The starting design was a nanobody with this sequence: QVQLVESGGGLVQAGGSLRLSCAASGRISDNYAMAWFRQAPGKEREFVAAVDYDGDTEYADSVKGRFTISRDNAKNTVFLQMNSLKPEDTAVYYCAAVFHFGVARDLDLAAYWGQGTQVTVSS

Its target was a bacterial protein containing an AraC-type arabinose-binding/dimerisation domain: MQTASIFQNVTFQDKKPKMDLLLETNGSKEYRLAFAEGQYLKEHTTAASIIVEIVEGNIDFGVNGSKISLTKGMLVTLEPNVPHDLFAITQSIVRLSIHKKD

Predicted structure:
Amino acid sequence: MQTASIFQNVTFQDKKPKMDLLLETNGSKEYRLAFAEGQYLKEHTTAASIIVEIVEGNIDFGVNGSKISLTKGMLVTLEPNVPHDLFAITQSIVRLSIHKKD
Amino acid sequence: QVQLVESGGGLVQAGGSLRLSCAASGRISDNYAMAWFRQAPGKEREFVAAVDYDGDTEYADSVKGRFTISRDNAKNTVFLQMNSLKPEDTAVYYCAAVFHFGVARDLDLAAYWGQGTQVTVSS
């Protein structure tokens, strides 16, 4: 049994949101992204299916040329290779769940 | 669409040096880290080194002090200088692009992979 705390030992960095691995299972990896207010994770893709959860704060989540404001408790799922970006309106904690391929 | 092409592999005697290059076609945004992985016969692909857009680097313990990663952002090229090569460095070396330096070790998050270049170190 593995455990982790999404709120303990959170650190922030100047340019990019801080990204830390919290847990890994046979089927998934669970990352924390810690955004200082105004930090921007520029448009990118991942090769895996993902779930993005806003644990705290407020993120403008960009996909398909649109922005969606996400706040505490909101989740988004994306298929592989879908371009997206994240902008922190306020200081935010985001959980990124990565689904491993078979 | 980005394609990564490795070059510079070959056969070298133990103690020798090689320099690998990885050229990217197309633009990679500056949040991406560039990384090298390697895979020896019968083993899993393993992390070697990574460099972010601003020049920060990370290395696997097994290569620290012998390998140096660098990038030329103007030419969209990343390099791996391999010195003091050992037979255990024999592998196919792969270039990869990962969207964040903090997860550059995570091969599941690589958005782009090269085809690989063989490095063989003879005793």
């Amino acid at each position: 049994m593995q455990t982790a705390s999404i709120f303990q030992n959170v650190t922030f960095q100047d340019k990019k949101p801080k990204m830390d691995l919290l847990l890994e299972t046979n089927g998934s990896k669970e990352y924390r992204l810690a955004f200082a207010e105004g930090q921007y994770l520029k448009e990118h893709t991942t090769a895996a299916s993902i779930i993005v959860e806003i644990v705290e704060g407020n993120i403008d989540f960009g996909v398909n040329g649109s922005k969606i404001s996400l706040t505490k408790g909101m989740l988004v799922t994306l298929e592989p290779n879908v371009p997206h970006d994240l902008f922190a309106i306020t200081q935010s904690i985001v959980r990124l769940s990565i689904h491993k391929k078979d | 669409q980005v394609q990564l092409v490795e070059s510079g592999g070959g056969l070298v005697q133990a103690g020798g040096s090689l320099r690998l290059s990885c050229a990217a076609s197309g633009r990679i945004s500056d949040n991406y880290a560039m990384a090298w992985f390697r895979q020896a016969p019968g083993k899993e692909r393993e992390f070697v080194a990574a460099v972010d857009y601003d020049g920060d680097t990370e290395y696997a313990d097994s290569v620290k002090g012998r390998f140096t990663i660098s990038r030329d952002n103007a030419k969209n090229t990343v390099f791996l200088q391999m010195n003091s090569l050992k037979p255990e460095d024999t592998a196919v070396y792969y270039c990869a692009a990962v969207f964040h330096f903090g997860v550059a070790r995570d091969l599941d998050l690589a958005a782009y992979w090269g085809q690989g270049t063989q490095v063989t170190v003879s005793s």

With both chains numbered sequentially, the nanobody's CDR3 lay across the target's strands, placing F99, H100, V103 and L109 against a patch that included target M19, Y31, L41 and I98. CDR1 met the target loop from K42 to T45. Around the edges, binder D30, D54, D106 and D108 formed salt bridges with target lysines. Every structure and binding outcome here came from prediction, and nothing was measured.

## Mutant 1: D30->W + D108->Q

D30->W + D108->Q came out far behind the starting design, the initial parent sequence, in the prediction. In CDR1, W30 still lay against target K42 but could not pair with its charge, while Q108 in CDR3 only grazed target K29. Losing two salt bridges probably hurt, though their shares could not be separated.

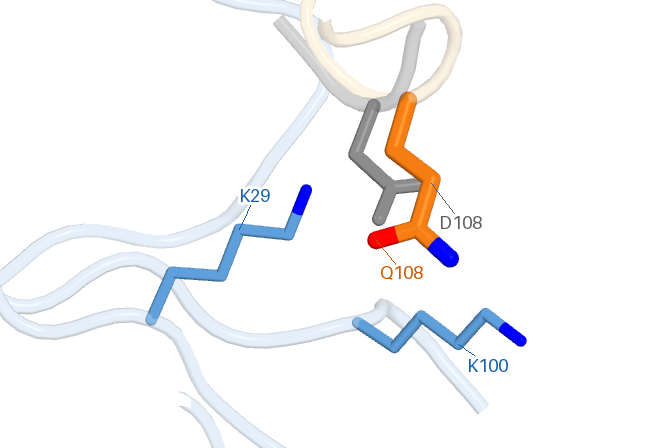
D108->Q beside target K29 and K100, with the old side chain gray, the new one orange and target residues blue. Each close-up shows one of several predicted models, with close polar atoms joined by dashes; the description keeps to bonds found in a majority of the models.

## Mutant 2: F99->D

With F99->D, predicted binding was sharply reduced, and no reliable pose emerged. The phenylalanine had nestled among target M19, L41, H44 and T46, a largely nonpolar site that would poorly compensate a carboxylate for shedding its water.

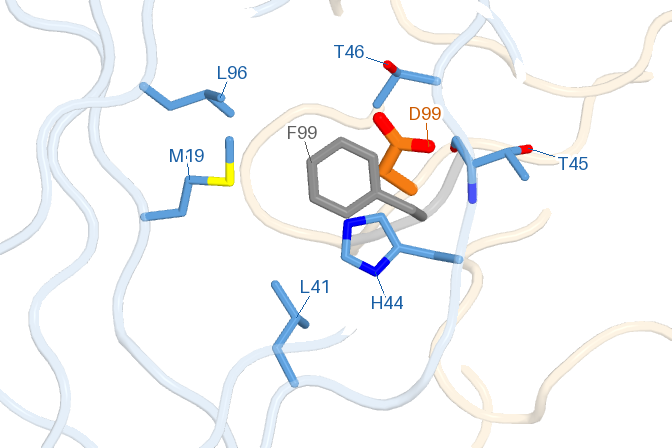
F99->D overlaid on the parent pose, among target M19, L41, H44 and T46.

## Mutant 3: Y32->V

Y32->V underperformed badly in silico, leaving the placement uncertain. The CDR1 tyrosine had rested on target H44 and hydrogen-bonded to the backbone of T45. Valine has neither the reach nor the hydroxyl, which likely explained the loss.

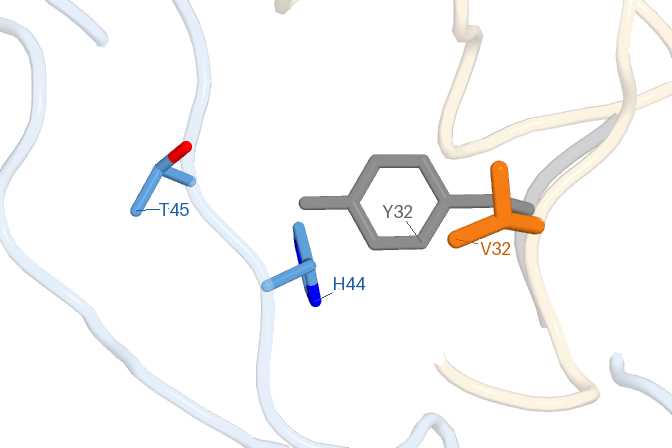
Y32->V overlaid on the parent pose, near target H44 and T45.

## Mutant 4: D30->N + F99->L

The pair D30->N + F99->L fell far behind in the prediction, with no dependable pose. Asparagine removed the charge facing target K42, and leucine offered target M19 and H44 less surface than an aromatic ring. Either conservative change could have been responsible.

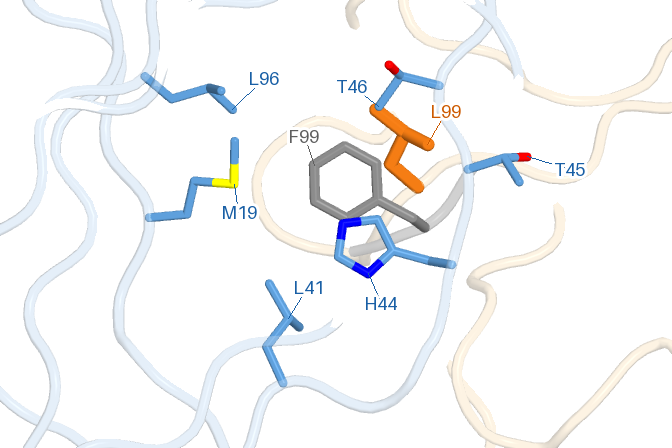
F99->L overlaid on the parent pose, with target M19, L41, H44 and T46.

## Mutant 5: N31->S

N31->S reduced predicted binding. The CDR1 asparagine had lain against target L41 and K42, whereas serine made a backbone hydrogen bond to target K16. Binder D30 also stopped packing against K42, and D108 lost its salt bridge to target K29, suggesting that N31 helped seat the wider interface.

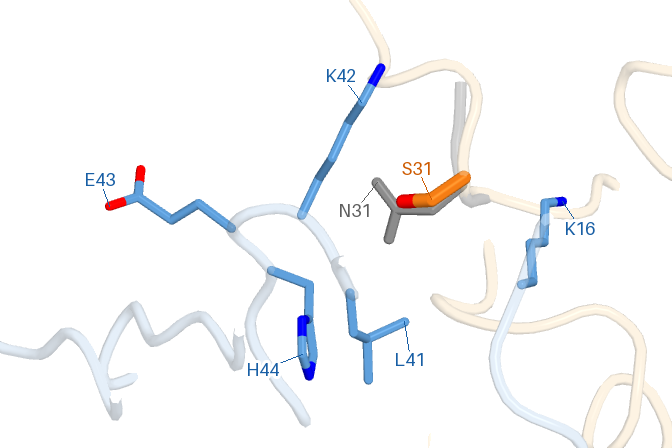
N31->S with target K16, L41 and K42.

## Mutant 6: A111->S

After A111->S, predicted binding was essentially unchanged. This CDR3 alanine had only brushed target T45, and serine added hydrogen bonds to that residue, including its backbone. Binder D30 lost its packing against target K42, perhaps cancelling the gain. The edit was not kept.

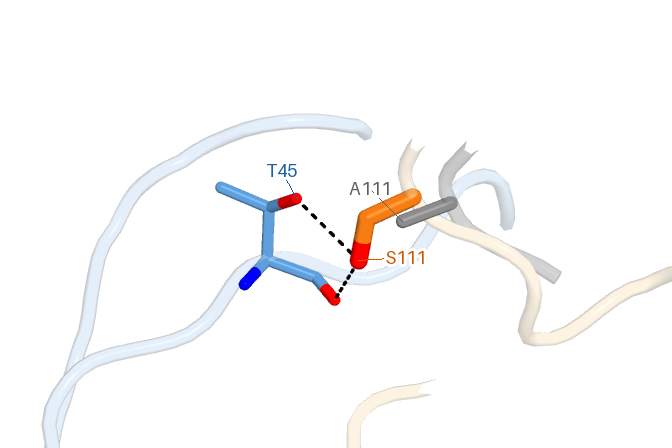
A111->S next to target T45.

## Mutant 7: D54->S + L109->Y

D54->S + L109->Y underperformed by a wide margin in silico and could not be placed reliably. Serine removed the CDR2 charge that had paired with target K15, while tyrosine added bulk where leucine had met target Y31 and I98. This pair alone could not show which mattered.

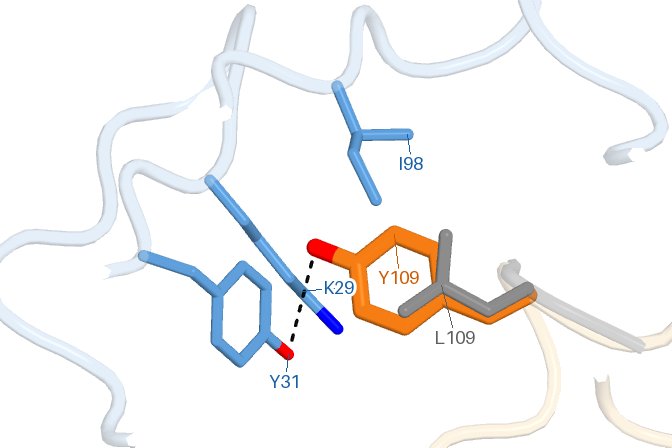
L109->Y with target K29, Y31 and I98.

## Mutant 8: Y32->F + F99->W

Y32->F + F99->W came out behind in the prediction. Lacking the hydroxyl, F32 kept no consistent hold on the target. W99 retained target M19, L41 and H44 and traded T46 for L96, but the binder's D106 hydrogen bond to target Y31 and D108 salt bridge to K29 disappeared. Keeping both positions aromatic was not enough.

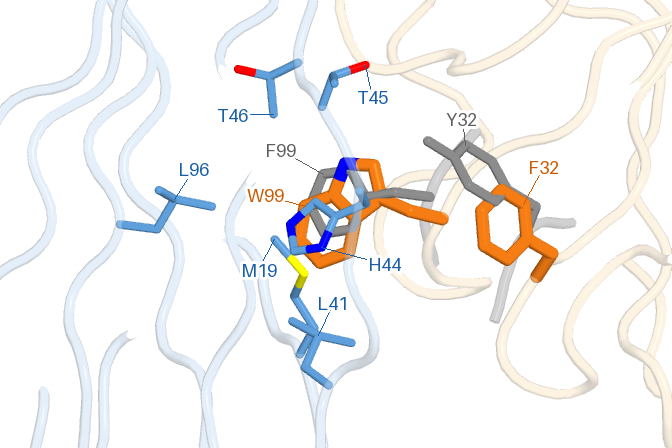
F99->W and Y32->F with target M19, L41, H44, T45 and L96.

## Mutant 9: L109->Y

On its own, L109->Y greatly reduced predicted binding, so it could have accounted for mutant 7. The tyrosine kept target I98 but leaned on K29 instead of Y31. Binder D106 lost its hydrogen bond to Y31, and D108 its salt bridge to K29. The larger ring probably crowded these polar contacts.

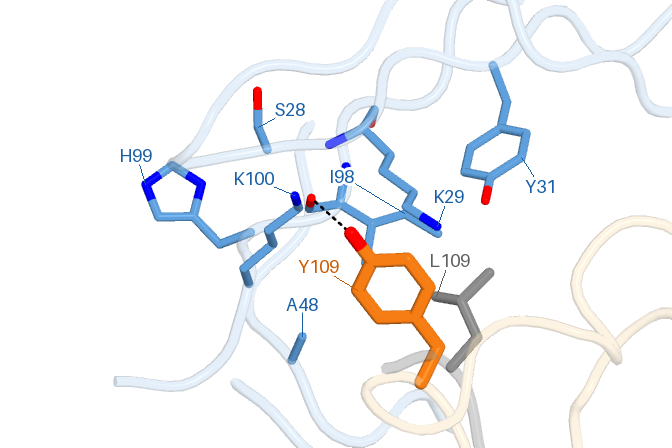
L109->Y amid target K29, Y31, I98 and K100.

## Mutant 10: F99->G + A111->L

F99->G + A111->L underperformed in silico. Glycine gave up the ring's packing, L111 met target A47, and the pose shifted. Binder D54 and D56 found salt bridges with target K16, but D30 lost target K42 and Y32 came off H44. The new contacts may have partly cushioned the loss.

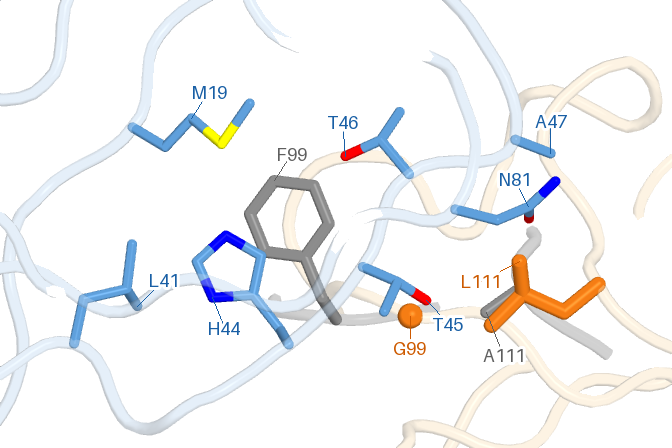
F99->G and A111->L with target M19, L41, H44, T45 and A47.

## Mutant 11: G102->D + L109->G

G102->D + L109->G came out ahead in the prediction and became the parent sequence. In CDR3, G102 had scarcely reached target M19. Aspartate packed against it, hydrogen-bonded to its backbone and to target Q13, and formed a salt bridge with K18. G109 gave up leucine's contacts, while binder F99 exchanged target L41 for L96 and I98. The new polar network was the likeliest benefit, though neither edit was tested alone.

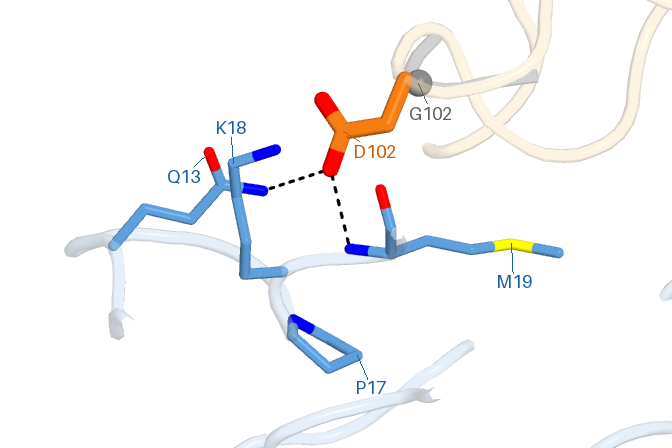
G102->D with target Q13, P17, K18 and M19.

## Mutant 12: D52->W + D108->Y

Predicted binding was heavily reduced by D52->W + D108->Y, and no convincing pose remained. D52 in CDR2 had only skirted target K16, whereas D108 had lain against target K29 and K100, pairing with K29's charge. Added bulk, lost charge or both may have been at fault.

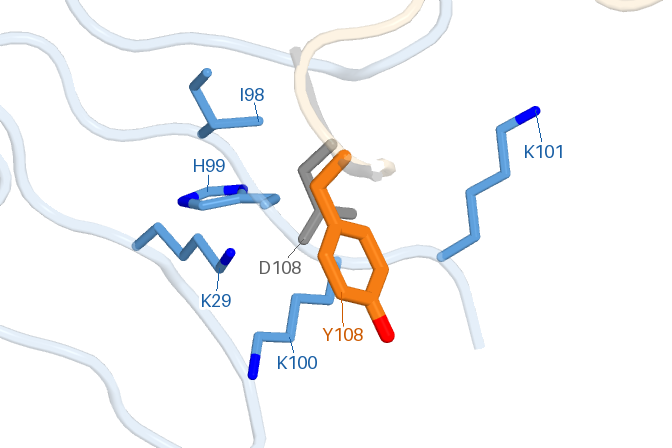
D108->Y beside target K29, I98 and K100.

## Mutant 13: F99->P + D106->I

F99->P + D106->I landed far behind the parent sequence in the prediction, without a trustworthy pose. Proline removed the ring contacting target M19, H44, T46, L96 and I98, and may have distorted CDR3. Isoleucine could replace neither D106's salt bridge to target K29 nor its hydrogen bond to Y31.

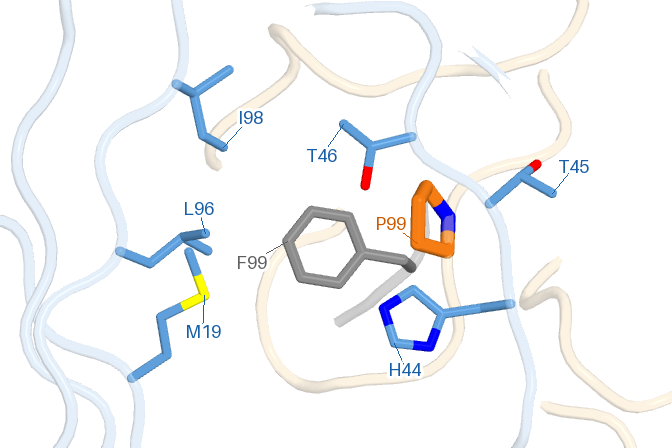
F99->P among target M19, H44, T46, L96 and I98.

## Mutant 14: A111->S

A111->S, now alongside D102 and G109, outperformed the parent sequence in silico and was carried forward. Alanine had lightly touched target T45 and A47, and serine hydrogen-bonded to the T45 backbone. Unlike in mutant 6, no contact was lost elsewhere, which may explain the different result.

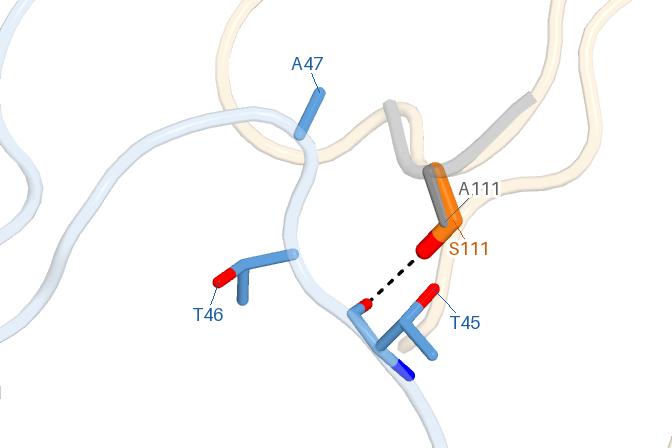
A111->S near target T45, T46 and A47.

## Mutant 15: D102->W

D102->W caused a steep reduction in predicted binding and left the pose unresolved. Tryptophan could not reproduce aspartate's bonds to target Q13, K18 and the M19 backbone. Since glycine had been tolerated here, bulk probably added to the damage.

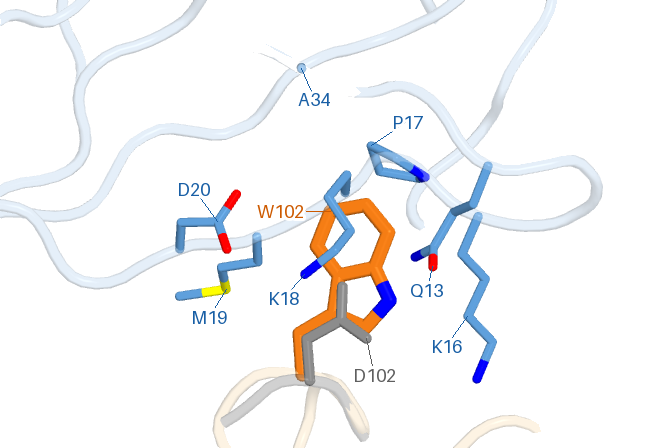
D102->W overlaid on the parent pose, by target Q13, K18 and M19.

## Mutant 16: D30->S + D102->G

D30->S + D102->G strongly underperformed in silico. S30 offered target K42 a hydrogen bond in place of a salt bridge, and G102 abandoned the network around target K18. Binder D108 also lost target K29, and a new backbone hydrogen bond from binder A110 to target A47 did not compensate. The result fitted a need for acidic partners without isolating either edit.

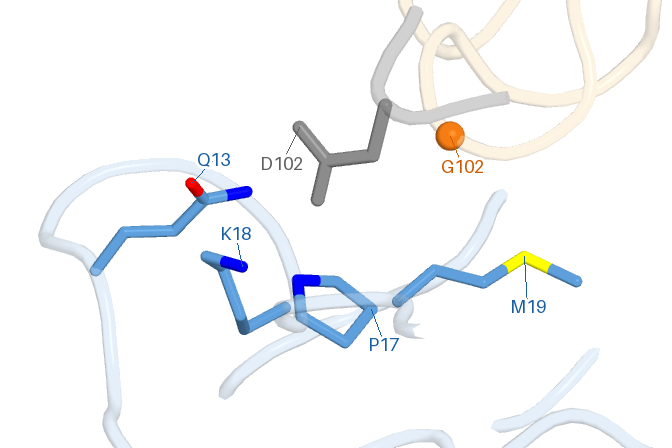
D102->G with target Q13, K18 and M19.

## What the predictions favor

The best design was mutant 14, carrying G102->D + L109->G + A111->S. It had a confidently modelled interface and came out far ahead of the start in the prediction.

Its sequence was: QVQLVESGGGLVQAGGSLRLSCAASGRISDNYAMAWFRQAPGKEREFVAAVDYDGDTEYADSVKGRFTISRDNAKNTVFLQMNSLKPEDTAVYYCAAVFHFDVARDLDGASYWGQGTQVTVSS

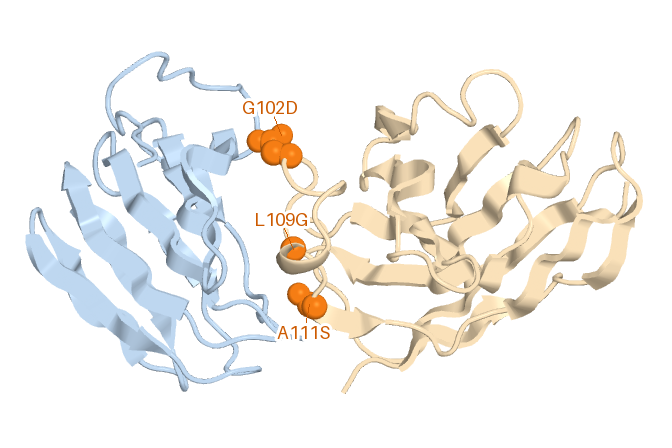
The final complex, with the target pale blue, the binder pale orange and side chains that differ from the start as orange spheres.

The predictions favored an aromatic center ringed by acids. Binder F99 covered target M19, H44, T46, L96 and I98, flanked by binder H100 and V103. Every mutant replacing F99 fell behind, although only aspartate was tried alone. Target lysines drew aspartates: binder D30 to K42, D54 to K15, D102 to K18, and D106 and D108 to K29. Evidence for these came mostly from paired edits.

Along the target's K42 to T45 loop, the predictions favored binder N31, the ring and hydroxyl of Y32, and, in the final background, a small hydrogen-bonding serine at 111. They argued against a charge at binder position 99, shorter side chains at 31 or 32, large aromatics at 102 or 109, and stripping away the acids that faced the target's lysines.